# Substitutions in a minibinder against a Balneolaceae histidine phosphatase family protein

The target is a histidine phosphatase family protein from Balneolaceae.

Target sequence: MKKIRLFIARHGQTDYNRRGLLQGRGIDAPLDETGFRQADLLSTYLSGYDTDGLYSSSLVRTWQTAEPLRKAKKMDIVREKDLDEMHFGEFEGKPYLDAARELDNIQKFWKRGDLDVPVPGGESPRQVFDRANAAFHDIVRKFSGTSLVMILHGRLIRILVSEWLGMGLKNMHKIEHQNAGINQLVYDGSFKAVYLNKTDHLVS

Starting binder: VSRADDYDVDELSPEELEEMRILIEGFLRLVEDDFDIDVNAGSEEVRRLIRELRRLYDDGPRRNVHEMIRVYKRLYKLQRQ

A model of the two together, with the target as the first chain:
Amino acid sequence: MKKIRLFIARHGQTDYNRRGLLQGRGIDAPLDETGFRQADLLSTYLSGYDTDGLYSSSLVRTWQTAEPLRKAKKMDIVREKDLDEMHFGEFEGKPYLDAARELDNIQKFWKRGDLDVPVPGGESPRQVFDRANAAFHDIVRKFSGTSLVMILHGRLIRILVSEWLGMGLKNMHKIEHQNAGINQLVYDGSFKAVYLNKTDHLVS
Amino acid sequence: VSRADDYDVDELSPEELEEMRILIEGFLRLVEDDFDIDVNAGSEEVRRLIRELRRLYDDGPRRNVHEMIRVYKRLYKLQRQ
């Protein structure tokens, strides 16, 4: 198995993030002004490395975040729908303040290991892991390079990384994230973290 | 209780106060530990109010329940702008 350097970053800020609105698979919101600055800073950092593949989800906020790097590397962004954020069902687009009690109750199920419990009208952590992990392995099976960049989503990253590193899905809440935060992993049939949630590229 | 700006905090019944305390406690868990709410993304005033709400909770959620609700109302108003 060849070794692949894997950079996985969360998309830049959107107006939904700024306003505290839930933003899952059902919301296709673009970056705000801060988000575009974060995308530029992300590209500056990642441009110091080779990039053999550049992936995003199907949601506009991820490929907008990838766009400065796409230009710098003169390559394409491959958009992958199975790497979309978790679908938050009935709560898509709602203020988290309005949904706080019910969302907290759902999280209690997940923390005790009930990972097949979906957000009502949406997805469970198990469903998200299964589709995203399958998409990752399909990409790697077809990939001939050694350096991948993926611009993805906060909940999705927590779900993938918690399972890949052997923490388990019930512990996904222990994976920190920020808009445009970077995770670096090495994949050679298994995953090893180099660092998680690097944010010092976002300073000044 | 979805109408966070439609009531006088000093007129809430003990049952309503407890319901709001539980709601705020759940919100704080969502913000800090559990659900993908990025406290760094909001305006400085939103971030300040979240820090104040956490401070009041850590100091004593039952003795600070009225002030916690006032802060929560302010947050609710800002998010609807």

Every structure and binding outcome here is predicted by computer modelling, not measured.

## R80M

Binder Arg80, in helix 3, has no consistent target contact. How does R80M affect affinity?

Result: Predicted affinity rises greatly over the start, and this design becomes the incumbent. Met80 rests against target Pro95, whose nonpolar ring probably suits methionine better than charged arginine.

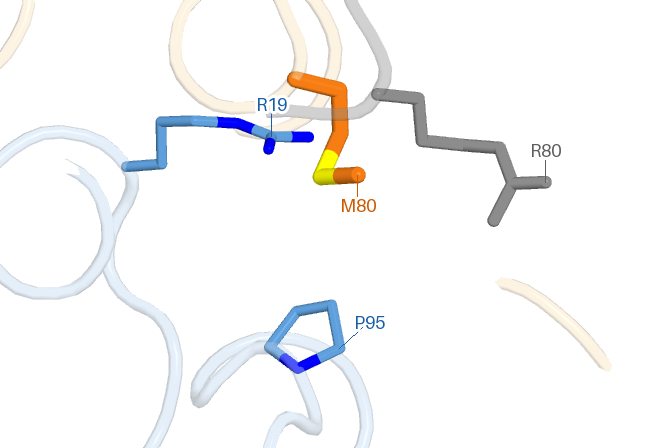
R80M near target Arg19 and Pro95, with the old side chain gray, the new one orange and target residues blue. Here and below, any dashes link polar atoms that lie close in one sampled model; the description keeps to bonds found in a majority of the models.

## D33L

Binder loop residue Asp33 forms a salt bridge with target Lys111, hydrogen-bonds to Gln107 and Arg158, and touches His173. Will the D33L variant bind worse?

Result: Yes, it is predicted to bind far worse, so the incumbent stays. Leu33 keeps only packing against Lys111, suggesting that this spot needs a polar side chain.

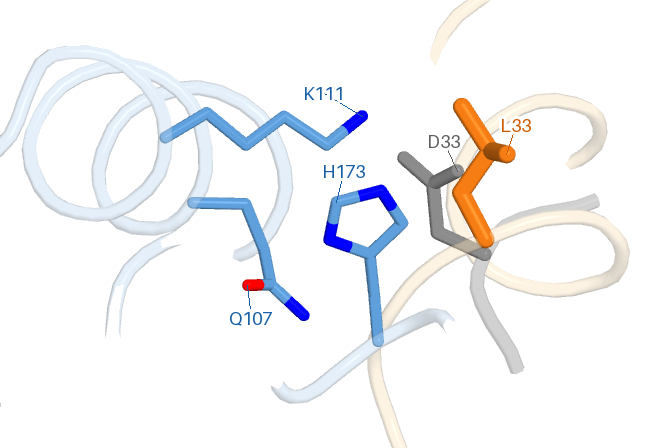
D33L beside target Gln107, Lys111 and His173.

## F35L and D38Y

In the binder's loop, Phe35 nestles among target Leu22, Phe88, Leu103, Gln107 and Trp110, while Asp38 bonds with target Arg10 and Asn17. Is binding lost with F35L and D38Y?

Result: Yes, predicted binding declines sharply, and neither is kept. The variant cannot be reliably placed on the target, so contacts cannot explain the decline.

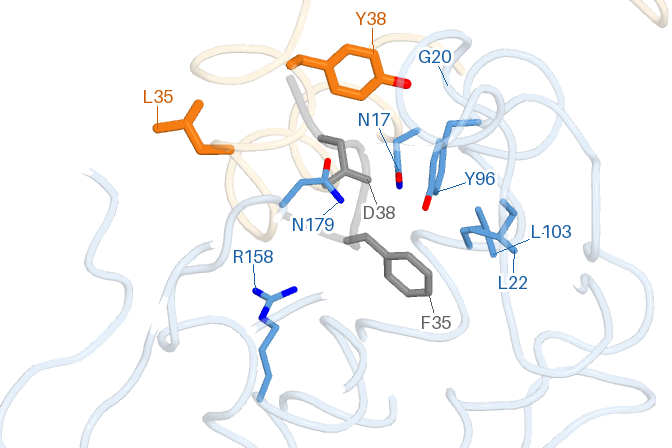
F35L and D38Y laid onto the incumbent's pose, near target Asn17, Leu22, Tyr96 and Leu103.

## I37W and A41T

Binder loop residue Ile37 touches target Tyr96, and binder Ala41 meets target Gln13 and Asn17. Do I37W and A41T hurt binding?

Result: Yes, they badly hurt modelled binding, and the incumbent stands. Thr41 hydrogen-bonds to target Asn179, but Trp37 finds no stable partner, and binder Asp36 loses its salt bridges to Arg155 and Arg158. Extra bulk at either position may displace the loop.

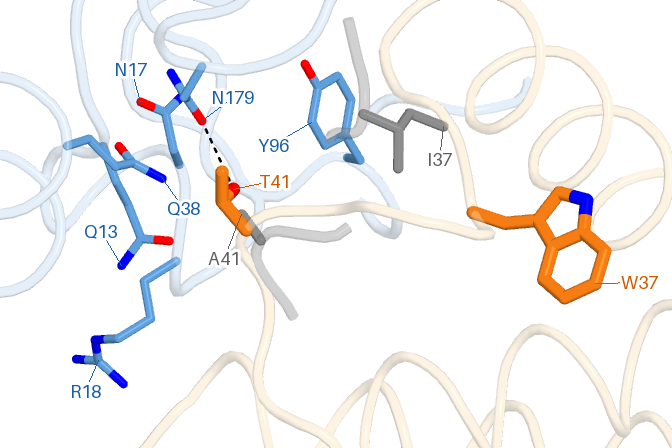
I37W and A41T with target Gln13, Asn17, Tyr96 and Asn179.

## F27Y and G42F

Binder Phe27, in helix 1, lies against target Leu97 and Ala100, while the loop's Gly42 grazes target Arg18. Do F27Y and G42F reduce affinity?

Result: No, they raise predicted affinity greatly, and both join R80M in the incumbent. Tyr27 adds contact with target Tyr96, and Phe42 covers target Arg18 and Gly20. The salt bridge to target Lys111 passes from binder Asp33 to Asp34. Broader aromatic packing probably helps, though neither substitution can be credited alone.

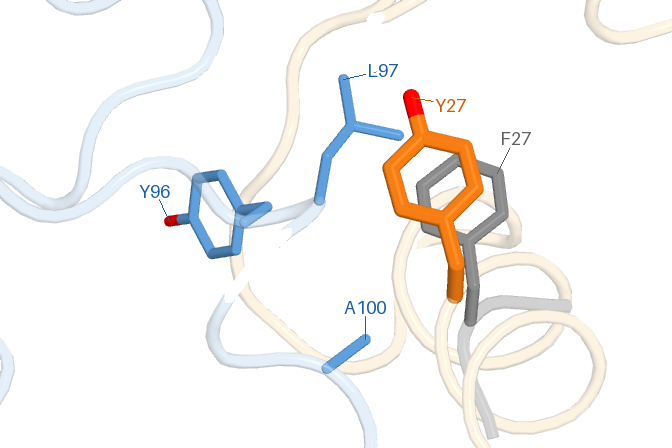
F27Y beside target Tyr96, Leu97 and Ala100.

## A4Y and Q79W

Ala4, near the binder's N-terminus, brushes target Asp98. Gln79, in helix 3, hydrogen-bonds with target Arg18 and Arg19. Do A4Y and Q79W make a better or a worse binder?

Result: A worse binder in the prediction, so both are dropped. Tyr4 makes no lasting contact, while Trp79 lies against target Arg19 and Leu97 but loses the Arg19 hydrogen bond. Binder Met80 also leaves target Leu21, possibly crowded by the neighbouring ring.

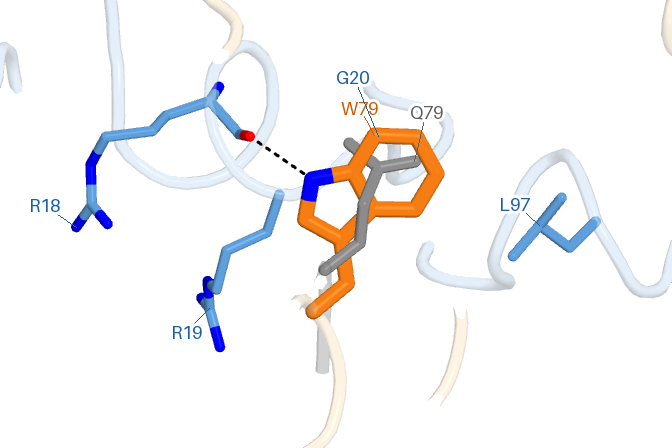
Q79W with target Arg18, Arg19, Gly20 and Leu97.

## F35E

The binder's loop holds Phe35 among target Leu22, Phe88, Tyr96, Leu103, Gln107 and Trp110. What does F35E do to affinity?

Result: Computed affinity falls steeply, leaving the incumbent in place. Glu35 only skims target Arg158 and His173. A carboxylate is costly to bury, which likely keeps it out of this largely hydrophobic pocket.

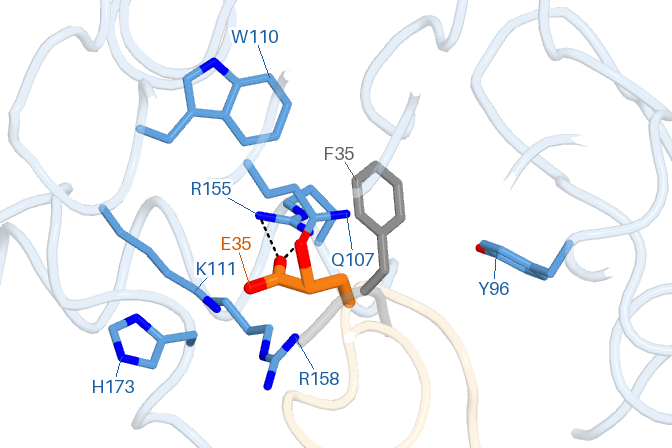
F35E with target Tyr96, Trp110, Arg158 and His173.

## G26Y and A41T

Binder Gly26, in helix 1, scarcely reaches target Ala100 and Asp104, and the loop's Ala41 sits against target Gln13 and Asn17. Will the variant with G26Y and A41T bind worse?

Result: Yes, it is expected to bind far worse, and neither is retained. Tyr26 contacts target Ala100, Arg101 and Asp104, and Thr41 adds a hydrogen bond to target Asn17's backbone. However, binder Ile22 and Leu23 lose contact with Arg101 and Ala100, respectively. Tyrosine may wedge the helix away, but A41T has now appeared in two poor designs and is also suspect.

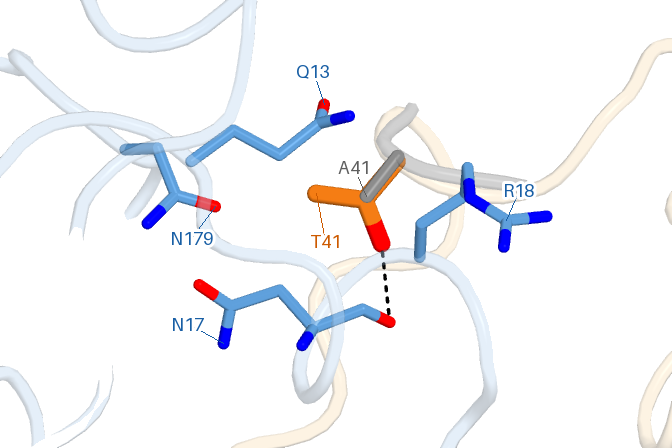
A41T near target Gln13, Asn17, Arg18 and Asn179.

## R3L and G26S

Arg3, in the binder's N-terminal loop, forms a salt bridge with target Asp98, while Gly26 in helix 1 grazes target Ala100 and Asp104. Is binding lost with R3L and G26S?

Result: No, predicted binding improves, and both enter the incumbent. Leu3 lies against target Leu97 and Asp98, although binder Tyr76 lets go of Asp98. Ser26 fits against target Ala100 and hydrogen-bonds to Asp104. Serine may fill a narrow gap without crowding it, but either substitution could supply the gain.

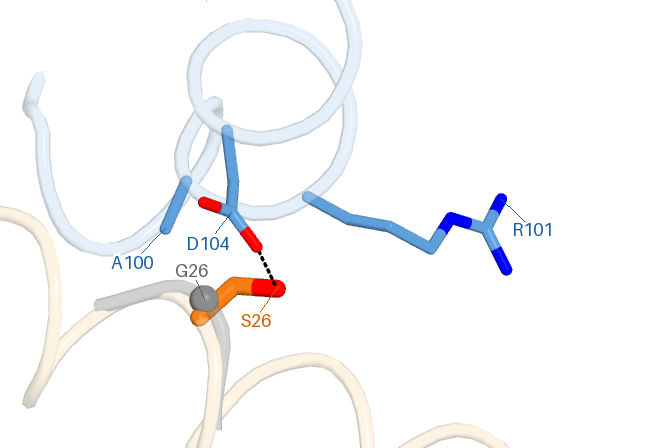
G26S beside target Ala100, Arg101 and Asp104.

## D38S

Binder loop residue Asp38 now touches target Gln178 and hydrogen-bonds to Asn179's backbone. Does D38S hurt binding?

Result: No, modelled binding is essentially unchanged, and Asp38 stays. Ser38 hydrogen-bonds to target Arg10 and Asn17 instead, apparently an even trade of polar partners.

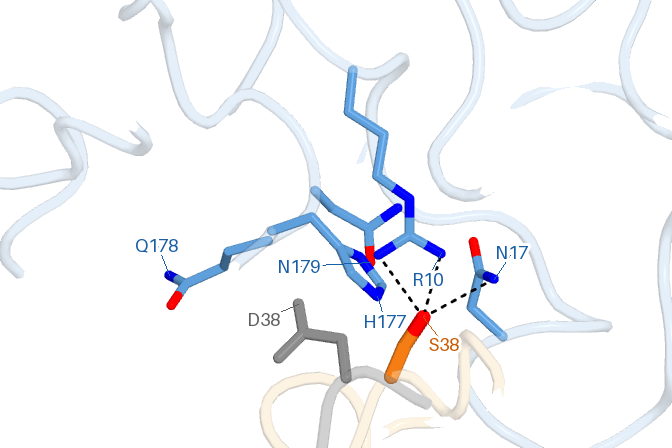
D38S among target Arg10, Asn17, Gln178 and Asn179.

## R29K

Binder Arg29, in helix 1, forms a salt bridge with target Asp104 and lies near the like-charged Lys108. Does R29K reduce affinity?

Result: No, it leaves predicted affinity about level, and the incumbent holds. Lys29 keeps both the bridge and the like-charged neighbour, suggesting that either positive side chain serves.

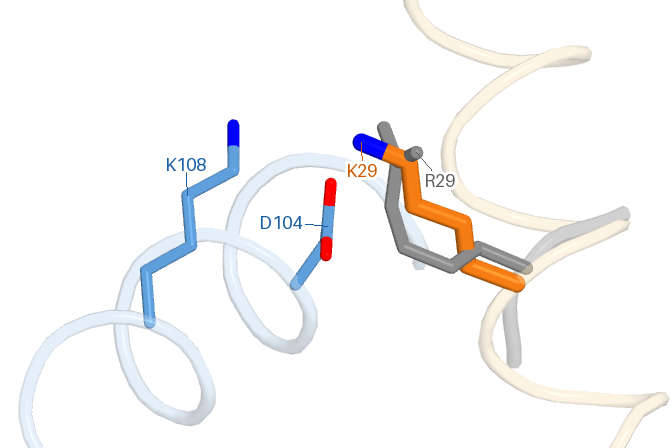
R29K with target Asp104 and Lys108.

## F35D and Y76N

Binder loop residue Phe35 fills the pocket of target Phe88, Tyr96, Leu103, Gln107 and Trp110. Tyr76, in helix 3, covers target Pro95 and Leu97. Do F35D and Y76N give a better or a worse binder?

Result: A worse binder is predicted, so neither carries forward. Asp35 hydrogen-bonds to target Gln107 and, through its backbone, to Arg158 and His177, while Asn76 retains only target Leu97. The polar contacts probably cannot repay the lost hydrophobic packing.

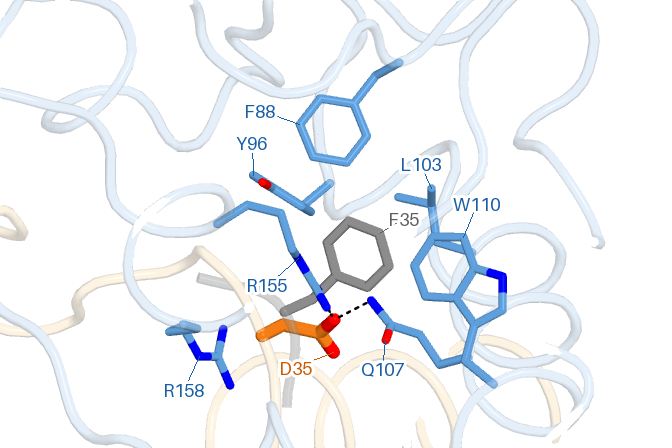
F35D with target Phe88, Tyr96, Leu103, Gln107 and Trp110.

## D36E and N40E

In the binder's loop, Asp36 forms salt bridges with target Arg155 and Arg158 near the like-charged Glu85, and Asn40 hydrogen-bonds to target Gln178. How do D36E and N40E affect affinity?

Result: There is no discernible effect on computed affinity, and the incumbent remains. Glu36 keeps both bridges, while Glu40 touches Gln178 without the hydrogen bond. Preserving the charge at position 36 may explain the tolerance.

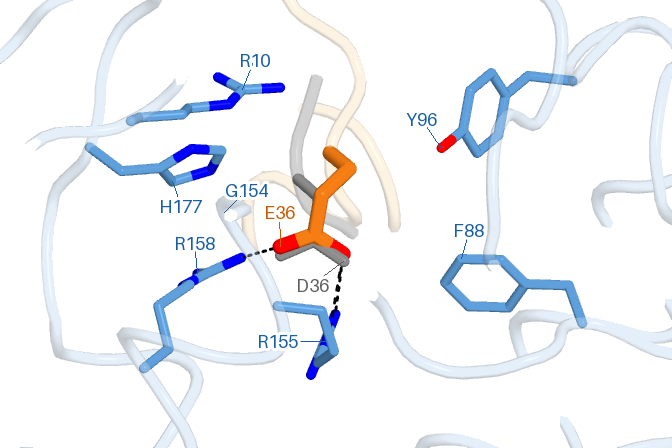
D36E near target Tyr96, Arg155, Arg158 and His177.

## D34L

Binder loop residue Asp34 pairs with target Lys111, and its backbone hydrogen-bonds to Gln107 and Arg155. Will the D34L variant bind worse?

Result: No, it is predicted to bind about equally, and Asp34 is retained. Leu34 touches target Glu176, and its backbone bonds to Arg158. Binder Asp33 takes over the Lys111 salt bridge, which likely cushions the change.

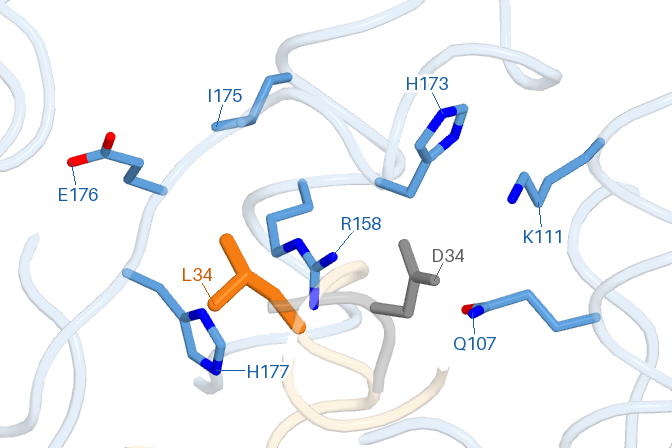
D34L with target Gln107, Lys111, Arg158 and Glu176.

## L23W and D38T

Binder Leu23, in helix 1, rests on target Ala100, and the loop's Asp38 meets target Gln178 and Asn179. Is binding lost with L23W and D38T?

Result: Yes, predicted binding declines, and the incumbent stays. Trp23 spreads along target Leu97 through Arg101, and Thr38 hydrogen-bonds to target Arg10. Binder Leu3, Asp33 and Asp34 each lose a contact, though others form. Tryptophan may shift the binder, but the contacts give no clear cause.

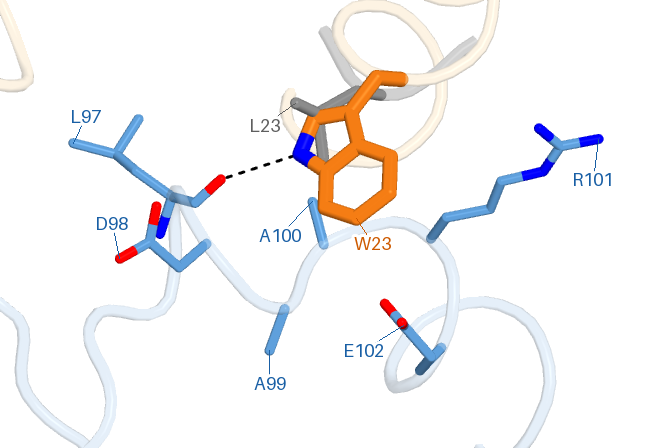
L23W beside target Leu97 through Glu102.

## D36L and Q79Y

Binder loop residue Asp36 bridges target Arg155 and Arg158, while Gln79 in helix 3 contacts target Arg18, Arg19 and Leu97. Do D36L and Q79Y hurt binding?

Result: Yes, they hurt modelled binding and are not kept. Leu36 trades both salt bridges for packing against target Leu22, Phe88, Tyr96 and Leu103. Tyr79 reaches target Gly20 but loses the hydrogen bond to Arg18's backbone. Either polar loss could outweigh the added packing.

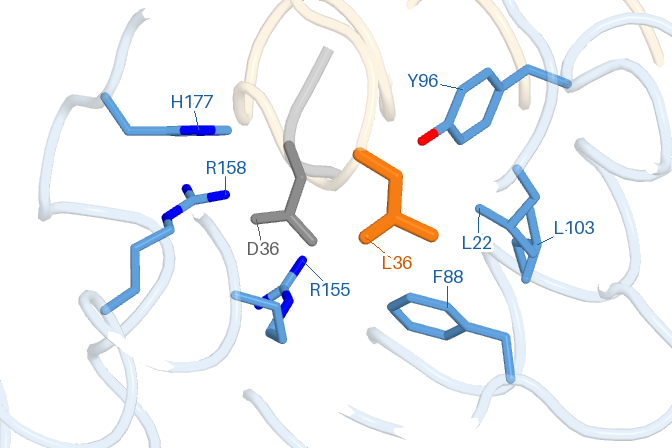
D36L among target Leu22, Phe88, Tyr96, Leu103, Arg155 and Arg158.

## R3L, G26S, F27Y, G42F and R80M together

The best design overall carries these five substitutions and is predicted to bind far better than the start, with a confidently modelled interface.

Final binder: VSLADDYDVDELSPEELEEMRILIESYLRLVEDDFDIDVNAFSEEVRRLIRELRRLYDDGPRRNVHEMIRVYKRLYKLQMQ

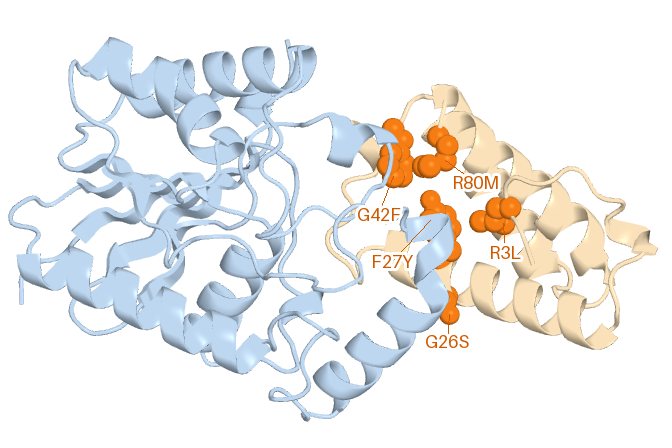
The whole final complex, with the target pale blue, the binder pale orange and side chains that differ from the start as orange spheres.

## What does this target want from a binder?

The predictions favor a binder loop with an aromatic anchor flanked by acids: Phe35 in the target pocket around Phe88, Leu103 and Trp110, Asp33 near target Lys111 and Arg158, and aspartate or glutamate at 36 facing target Arg155 and Arg158.

Around that core, they favor Met80 against target Pro95, the only gain isolated to one substitution. Binder Tyr27 and Phe42 help as a pair, as do Leu3 and the small, polar Ser26, adding contacts along target Tyr96 to Asp104 and near Arg18. The binder also tolerates lysine at 29, leucine at 34 or serine at 38.

The predictions disfavor an acid at binder position 35 and leucine at 33. Large rings at 23, 26, 37 or 79, leucine at 36 and threonine at 41 also warrant caution, although each appears only alongside another substitution.